# Shaping a minibinder against a DUF4280 domain-containing protein

The starting design is a 94-residue minibinder that rests two helices against a bacterial DUF4280 domain-containing protein. All structures and outcomes here are computed predictions, unverified by experiment.

Target: MANYLTTTSTILCPHGGRANLLTSNTKVFANGSPILLASDIHTVIGCPFTLPNGKPSPCIRIEWSAGSTQTSANSRAPLLKNSIGKCYNAENAIQGVAIIANSQMKASAL

Starting design: SRADIINVIKFNAENARSAVKDDELDHAENLARGVIEIVNPKDVGKLERKLLKTLKKIKKLVKKAKKTKSKKKRKKIAKKILKLIKKVFKILNQ

A model of the two together, with the target as the first chain:
């Protein structure tokens, strides 16, 4: 079974901000929801991160790496559970790795 | 800057530590893979090479733990991973 990410997935920045999962794909569905594409840029809402000096540095977007799959000019590759999202602030500084949550990844064991 | 990247790696290593403690191995694997991508292989200095070697060991052990059904054996692998994460912090604090 393919591990496609869809508009119903939960994707967070490393600081707990939530990604807005818009997709440019109108044709391909998994479990009744449209799948996400690696070429889509997902904005992050609600990231509270500040630097140690108190300066705000919130994540505002996720850009997806080609990851372990063959990198190509094909920007329509589907996002998968093993995809790597890099979170950036407004100054294009990397903030960390996006968190792809599911029922097993939820912090319910905390 | 280099200090900013070190802080990013530290924060994500803390997230990886928490994921390993919570037996969230898919998450821990994605964090290890993502941090490896953040370490710049094109400008590899001595610190970055030592860090990358340690991160690759963590990735390998997380993958092994995902294949391990025994809870006791997974905890043993998790202890090894946590020691390697501690080594990551030691490297970053040099």
């Amino acid at each position: 079974m393919a591990n496609y990410l869809t508009t119903t997935s939960t994707i967070l920045c490393p600081h707990g901000g939530r990604a807005n999962l818009l997709t440019s794909n109108t044709k391909v569905f998994a479990n009744g929801s449209p799948i996400l594409l690696a070429s889509d840029i997902h904005t992050v809402i609600g990231c509270p991160f500040t630097l140690p000096n108190g300066k705000p540095s919130p994540c505002i977007r996720i850009e997806w790496s080609a990851g372990s799959t063959q990198t190509s000019a094909n920007s329509r590759a589907p996002l998968l559970k093993n995809s790597i999202g890099k979170c950036y602030n407004a100054e294009n500084a990397i903030q960390g790795v996006a968190i792809i949550a599911n029922s097993q990844m939820k912090a319910s064991a905390l | 800057s280099r200090a900013d990247i070190i802080n990013v790696i530290k924060f994500n290593a803390e997230n990886a530590r928490s994921a390993v403690k919570d037996d969230e191995l898919d998450h821990a694997e994605n964090l290890a893979r993502g941090v490896i991508e953040i370490v710049n292989p094109k400008d590899v200095g001595k610190l970055e090479r030592k860090l990358l070697k340690t991160l690759k060991k963590i990735k390998k052990l997380v993958k092994k733990a995902k294949k391990t059904k025994s809870k006791k054996k997974r905890k043993k692998i998790a202890k090894k991973i946590l020691k390697l994460i501690k080594k990551v912090f030691k490297i970053l604090n040099q």

The first helix meets the target's Pro14, His15, Gln95 and Val97. The second runs from the target's Met105 past its Lys81–Ile84 loop to Lys86 and Ile94. Each mutant changes the binder and is compared with the current lead, the best design so far.

## The first helix and its neighbors

One mutant changes asparagine 12 to leucine and arginine 33 to lysine, whose original side chains hydrogen-bond to the target backbone at Val97 and Asn82, respectively. Would you agree that it binds better than the starting design?

Disagree; it is predicted to bind worse, and no reliable pose emerges. Leucine's side chain cannot hydrogen-bond and lysine has less reach, so either could be responsible.

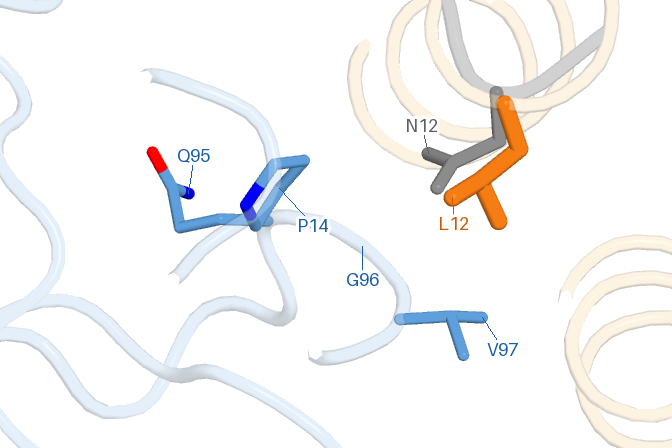
Asparagine 12 to leucine, overlaid on the earlier pose near target Pro14 and Gln95–Val97, with the old side chain gray, the new orange and the target blue. Throughout, dashed lines are the polar contacts of just the one model drawn; the discussion ignores those that don't recur across predictions.

Phenylalanine 11 lies against target Pro14 and His15, and glutamate 24 against target Met105. Does changing phenylalanine 11 to arginine and glutamate 24 to aspartate enhance binding?

No, predicted binding falls, and the placement is uncertain. A charged chain may substitute poorly for the ring, though the shorter aspartate could also contribute.

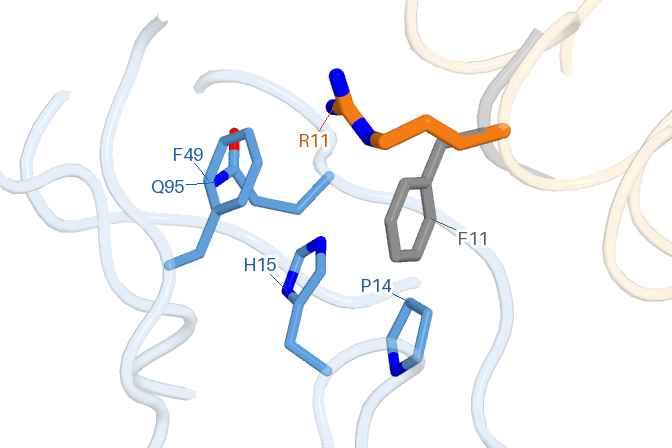
Phenylalanine 11 to arginine, near target Pro14, His15 and Phe49.

## The second helix and the turn before it

Aspartate 22 has no lasting target contact, and valine 35 only grazes target Val97. Following aspartate 22 to valine and valine 35 to isoleucine, how does the binder compare?

It is predicted to bind far better and becomes the current lead. Val22 merely brushes target Ser108, and Ile35 still grazes Val97. These contacts explain little, and neither replacement can be credited alone.

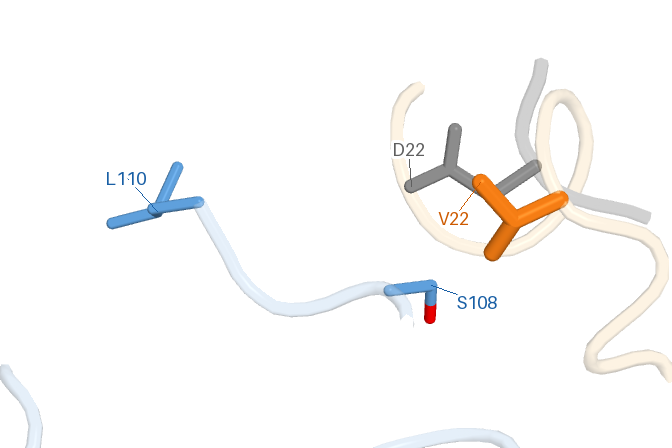
Aspartate 22 to valine, near target Ser108 and Leu110.

In this lead, glutamate 24 rests on target Met105 and hydrogen-bonds to its backbone. Does glutamate 24 to isoleucine make the binder less sticky?

Yes, far less sticky in the model. Ile24 holds no lasting contact, suggesting that this loop position benefits from glutamate's reach and polar tip.

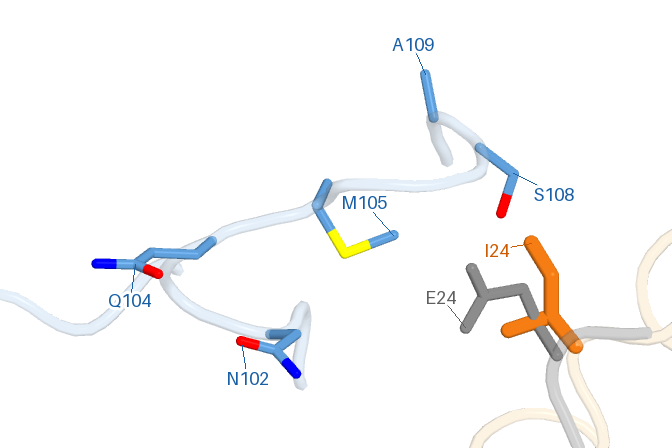
Glutamate 24 to isoleucine, near target Asn102, Gln104 and Met105.

Asparagine 30 hydrogen-bonds to the backbone of target Lys81 and nestles against Asn82 and Ile84. True or false: asparagine 30 to glutamine would favor binding?

False; it is expected to disfavor binding. Gln30 bonds to the target backbone at Ser83 instead and touches Ile100, while binder Glu24 and His27 lose their packing against target Met105. The extra length probably shifts the fit.

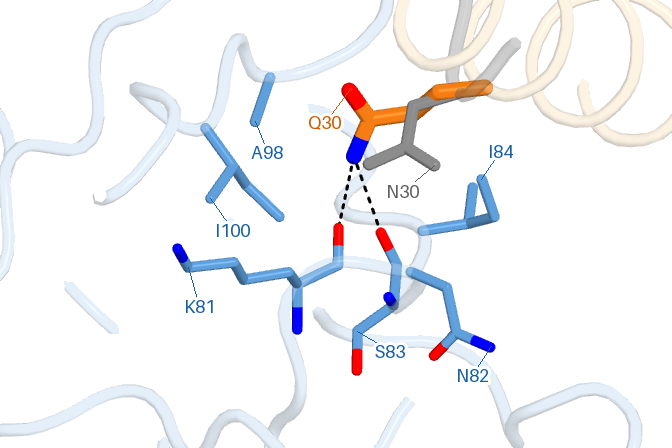
Asparagine 30 to glutamine, near target Lys81–Ile84 and Ile100.

Isoleucine 35 is only lightly in contact with target Val97. Does isoleucine 35 to methionine outperform the current lead?

No, it is predicted to underperform badly, with no dependable pose. So faint a contact cannot explain this; perhaps a compact, branched side chain better supports the binder's own packing.

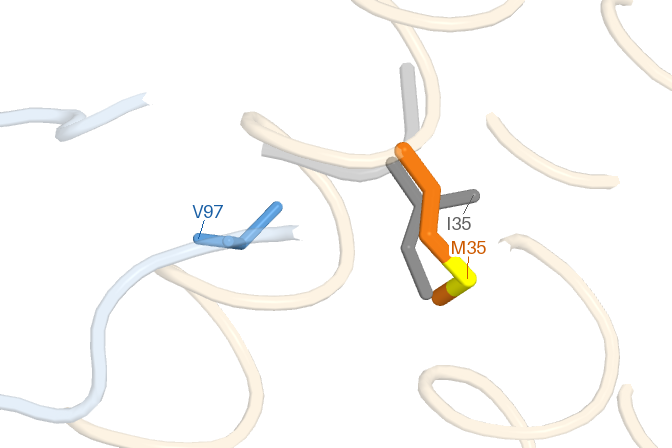
Isoleucine 35 to methionine, beside target Val97.

Asparagine 30 and arginine 33 hydrogen-bond to the target backbone at Lys81 and Asn82, and both touch Ile84. Would you agree that asparagine 30 to arginine with arginine 33 to methionine makes a better binder?

Disagree; predicted binding is far worse, and the model cannot place the binder reliably. Arginine may crowd position 30, while methionine cannot donate the bond made at 33.

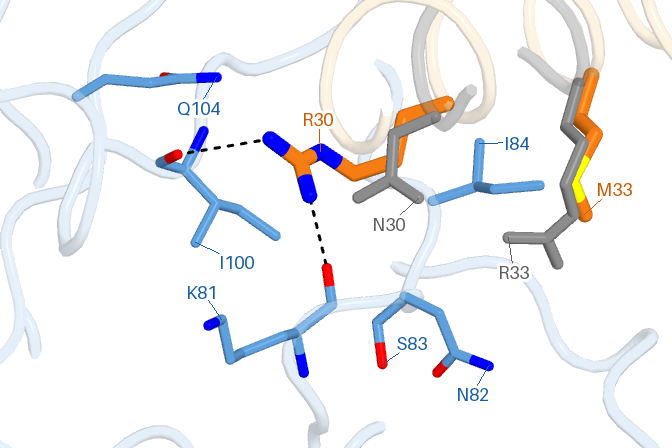
Asparagine 30 to arginine and arginine 33 to methionine, near target Lys81–Ile84.

Glutamate 37 forms a salt bridge with target Lys86, hydrogen-bonds to Ser65 and rests on Ile84; glutamate 24 holds target Met105. Does glutamate 24 to serine with glutamate 37 to lysine enhance binding?

No, it sharply reduces predicted binding and leaves the pose unresolved. Lys37 would put a positive charge beside the target's lysine, and Ser24 may be too short.

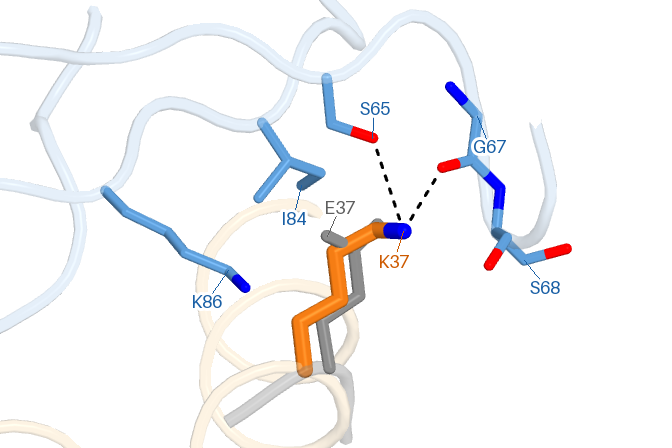
Glutamate 37 to lysine, near target Ser65, Ile84 and Lys86.

## Across both helices

Asparagine 15 hydrogen-bonds to the backbone of target Pro14. After asparagine 15 to isoleucine, how does the binder compare?

It is predicted to bind comparably, so the lead stays. Ile15 leans on Pro14, and binder His27 loses contact with target Met105. Nonpolar packing may roughly repay the missing bond.

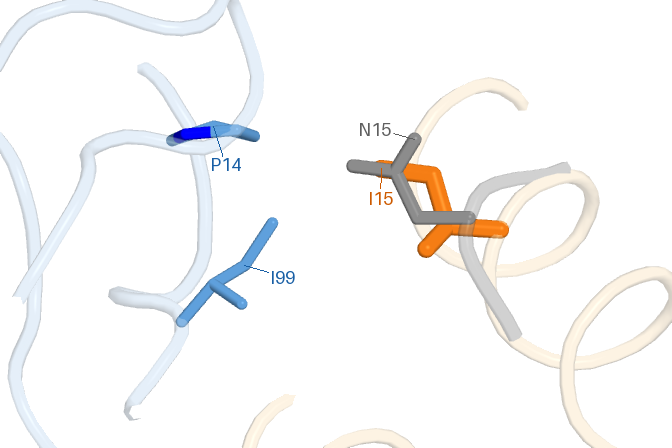
Asparagine 15 to isoleucine, near target Pro14 and Ile99.

Valine 8 sits against target Gln95, and asparagine 30 against the target's Lys81–Ile84 loop. Does valine 8 to isoleucine with asparagine 30 to phenylalanine make the binder less sticky?

Yes, much less by prediction, with no trustworthy pose. A bulky ring at 30 would give up the backbone bond and may not fit, although Ile8 could share the blame.

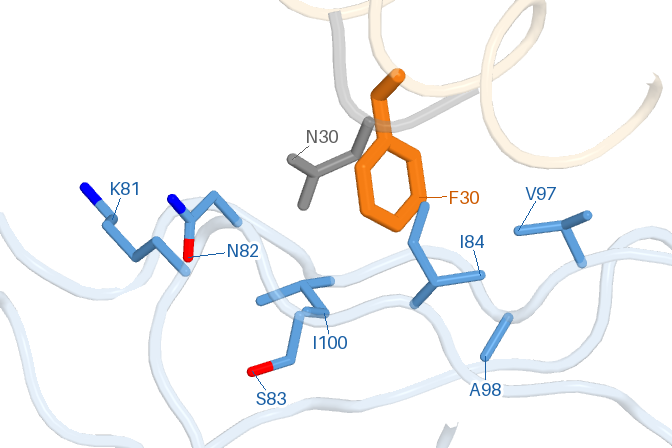
Asparagine 30 to phenylalanine, near target Lys81–Ile84, Val97 and Ile100.

Proline 41, at the end of the second helix, makes no consistent target contact. True or false: proline 41 to glutamate would favor binding?

True, according to the model, and this becomes the current lead. Glu41 joins Glu37 in pairing with target Lys86. Binder Asn12 gains a bond to the backbone of target Gln95 and binder Lys42 settles on target Ile94, while binder His27 leaves target Ile99. Both the added charge and the adjusted fit plausibly help.

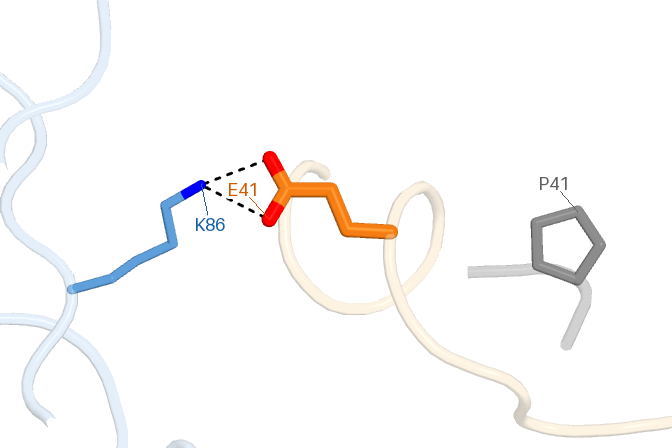
Proline 41 to glutamate beside target Lys86, with the old binder overlaid on the new pose.

Glutamate 24 now just skims target Asn102 and Gln104, while glutamate 37 still engages target Ser65, Ile84 and Lys86. Does glutamate 24 to glutamine with glutamate 37 to arginine outperform the lead?

No, it falls far behind in predicted binding, without a settled pose. Repulsion between Arg37 and target Lys86 is a likely cause, though the replacements are not separated.

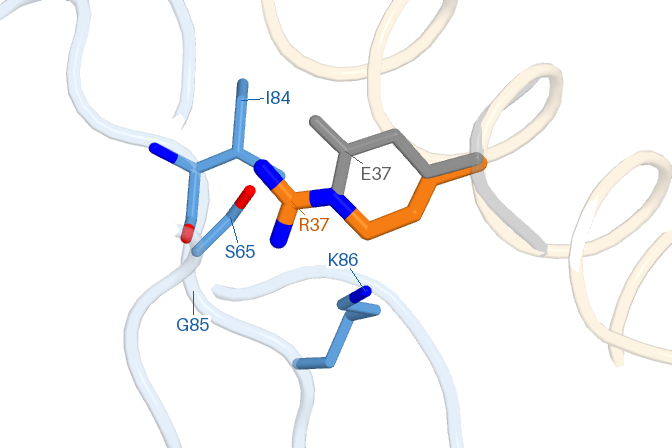
Glutamate 37 to arginine, overlaid on the earlier pose near target Ser65, Ile84 and Lys86.

Phenylalanine 11 now covers target Pro14, His15 and Phe49, and isoleucine 38 covers target Ile94 and Gly96. Would you agree that phenylalanine 11 to leucine with isoleucine 38 to valine improves the binder?

Disagree; it is expected to bind far worse, and its position is uncertain. Both replacements stay nonpolar but shrink, probably leaving gaps.

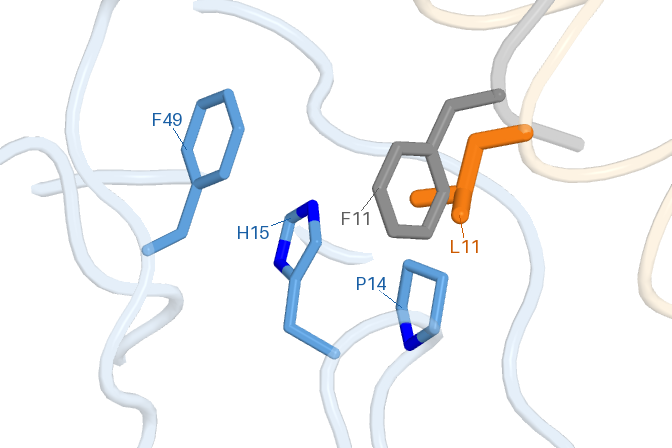
Phenylalanine 11 to leucine, near target Pro14, His15 and Phe49.

## Polar side chains and nearby packing

Histidine 27 hydrogen-bonds to the backbone of target Ile100 and touches Met105. Does histidine 27 to glutamine enhance binding?

Yes, predicted binding improves, making this the current lead. Gln27 keeps the Ile100 bond and lies against target Ile99 instead of Met105. A flexible amide may combine bonding and packing more easily than a rigid ring.

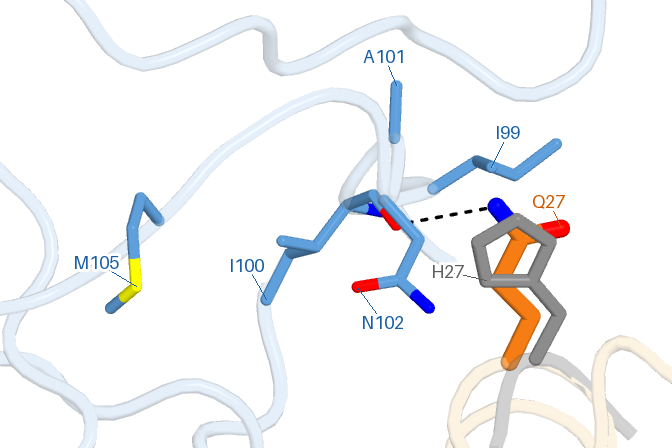
Histidine 27 to glutamine, near target Ile99, Ile100 and Met105.

Asparagine 12 bonds to the target backbone at Gln95 and Val97 and rests on Gly96; aspartate 26 has no stable contact. Following asparagine 12 to leucine and aspartate 26 to glutamate, how does the binder compare?

It is predicted to bind far worse. Leu12 touches target Pro14, Gly96 and Val97 without hydrogen bonding, and Glu26 finds no steady partner. Binder Asn15 loses its bond to target Pro14, and binder Leu31 and Ile38 lose target Val97 and Gly96, respectively. Leucine probably covers backbone groups that need a polar partner.

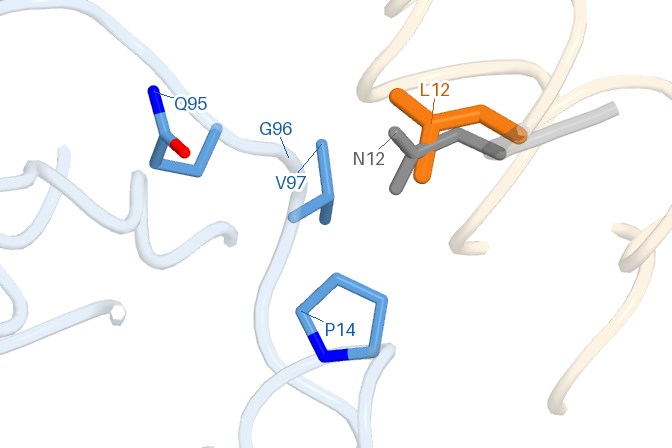
Asparagine 12 to leucine, near target Pro14 and Gln95–Val97.

Glutamate 37 holds target Ser65, Ile84 and Lys86, and lysine 42 lies along target Ile94. Does glutamate 37 to methionine with lysine 42 to isoleucine make the binder less sticky?

Yes, the model finds it less sticky. Met37 touches Ser65 and Ile84 but forms neither hydrogen bond nor salt bridge, and Ile42 scarcely reaches Ile94. Greasier side chains apparently cannot make up for the lost charge pairing and reach.

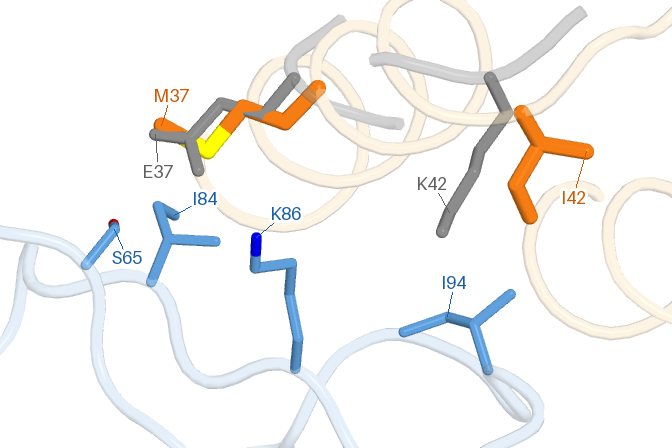
Glutamate 37 to methionine and lysine 42 to isoleucine, near target Ser65, Ile84, Lys86 and Ile94.

Phenylalanine 11 spans target Pro14, His15 and Phe49, while asparagine 12 grips the target's Gln95–Val97 backbone. True or false: phenylalanine 11 to leucine with asparagine 12 to glutamine would favor binding?

False; predicted binding weakens. Leu11 retains only Pro14, and Gln12 keeps the Val97 bond but not the Gln95 one. Binder Asn15 and Gln27 lose their bonds to the target backbone, and binder Ile38 leaves target Gly96. A smaller side chain beside a longer one may unsettle both helices.

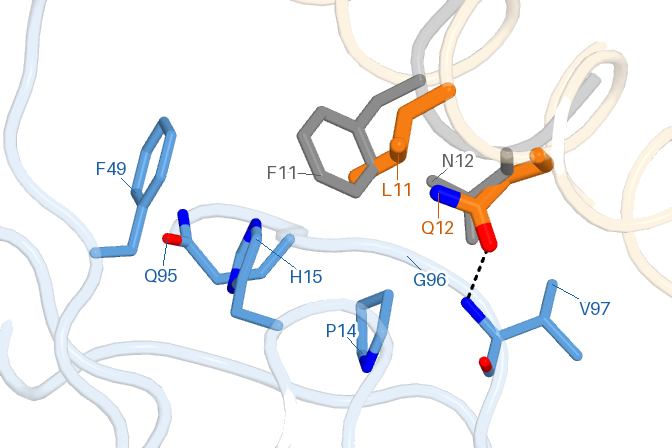
Phenylalanine 11 to leucine and asparagine 12 to glutamine, near target Pro14, His15, Phe49 and Gln95–Val97.

## The whole interface

The best design carries aspartate 22 to valine, histidine 27 to glutamine, valine 35 to isoleucine and proline 41 to glutamate. It is predicted to bind far better than the start, with a confidently modelled interface.

Final design: SRADIINVIKFNAENARSAVKVDELDQAENLARGIIEIVNEKDVGKLERKLLKTLKKIKKLVKKAKKTKSKKKRKKIAKKILKLIKKVFKILNQ

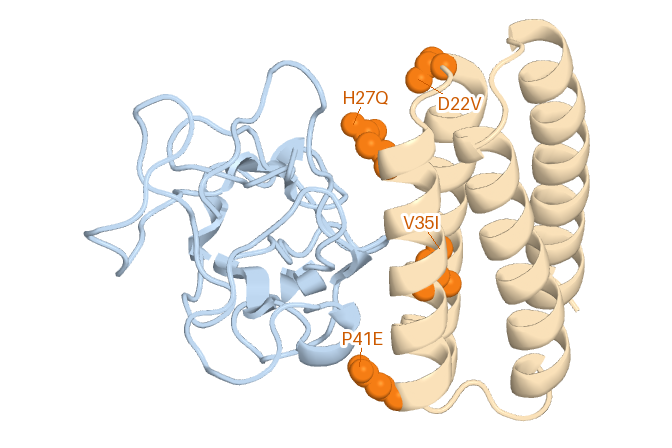
The final complex, with the target pale blue, the binder pale orange and side chains that differ from the start as orange spheres.

The predictions favor a binder that offers polar partners to the target's exposed backbone: Asn12 for Gln95 and Val97, Gln27 for Ile100, Asn30 for Lys81 and Arg33 for Asn82. They also favor glutamates at binder positions 37 and 41, facing target Lys86.

Around these, the favored packing puts the binder's aromatic Phe11 over target Pro14, His15 and Phe49, its Val8 on Gln95, Leu31 on Val97, and Ile38 and Lys42 on Ile94. Binder Val22 and Ile35 are favored as a pair, while position 15 accepts asparagine or isoleucine.

The predictions argue against lengthening Asn30 and against isoleucine at 24 or methionine at 35. On the weaker evidence of paired replacements, they also discourage leucine or glutamine at 12, smaller side chains at 11 and 38, and losing or reversing the negative charge at 37.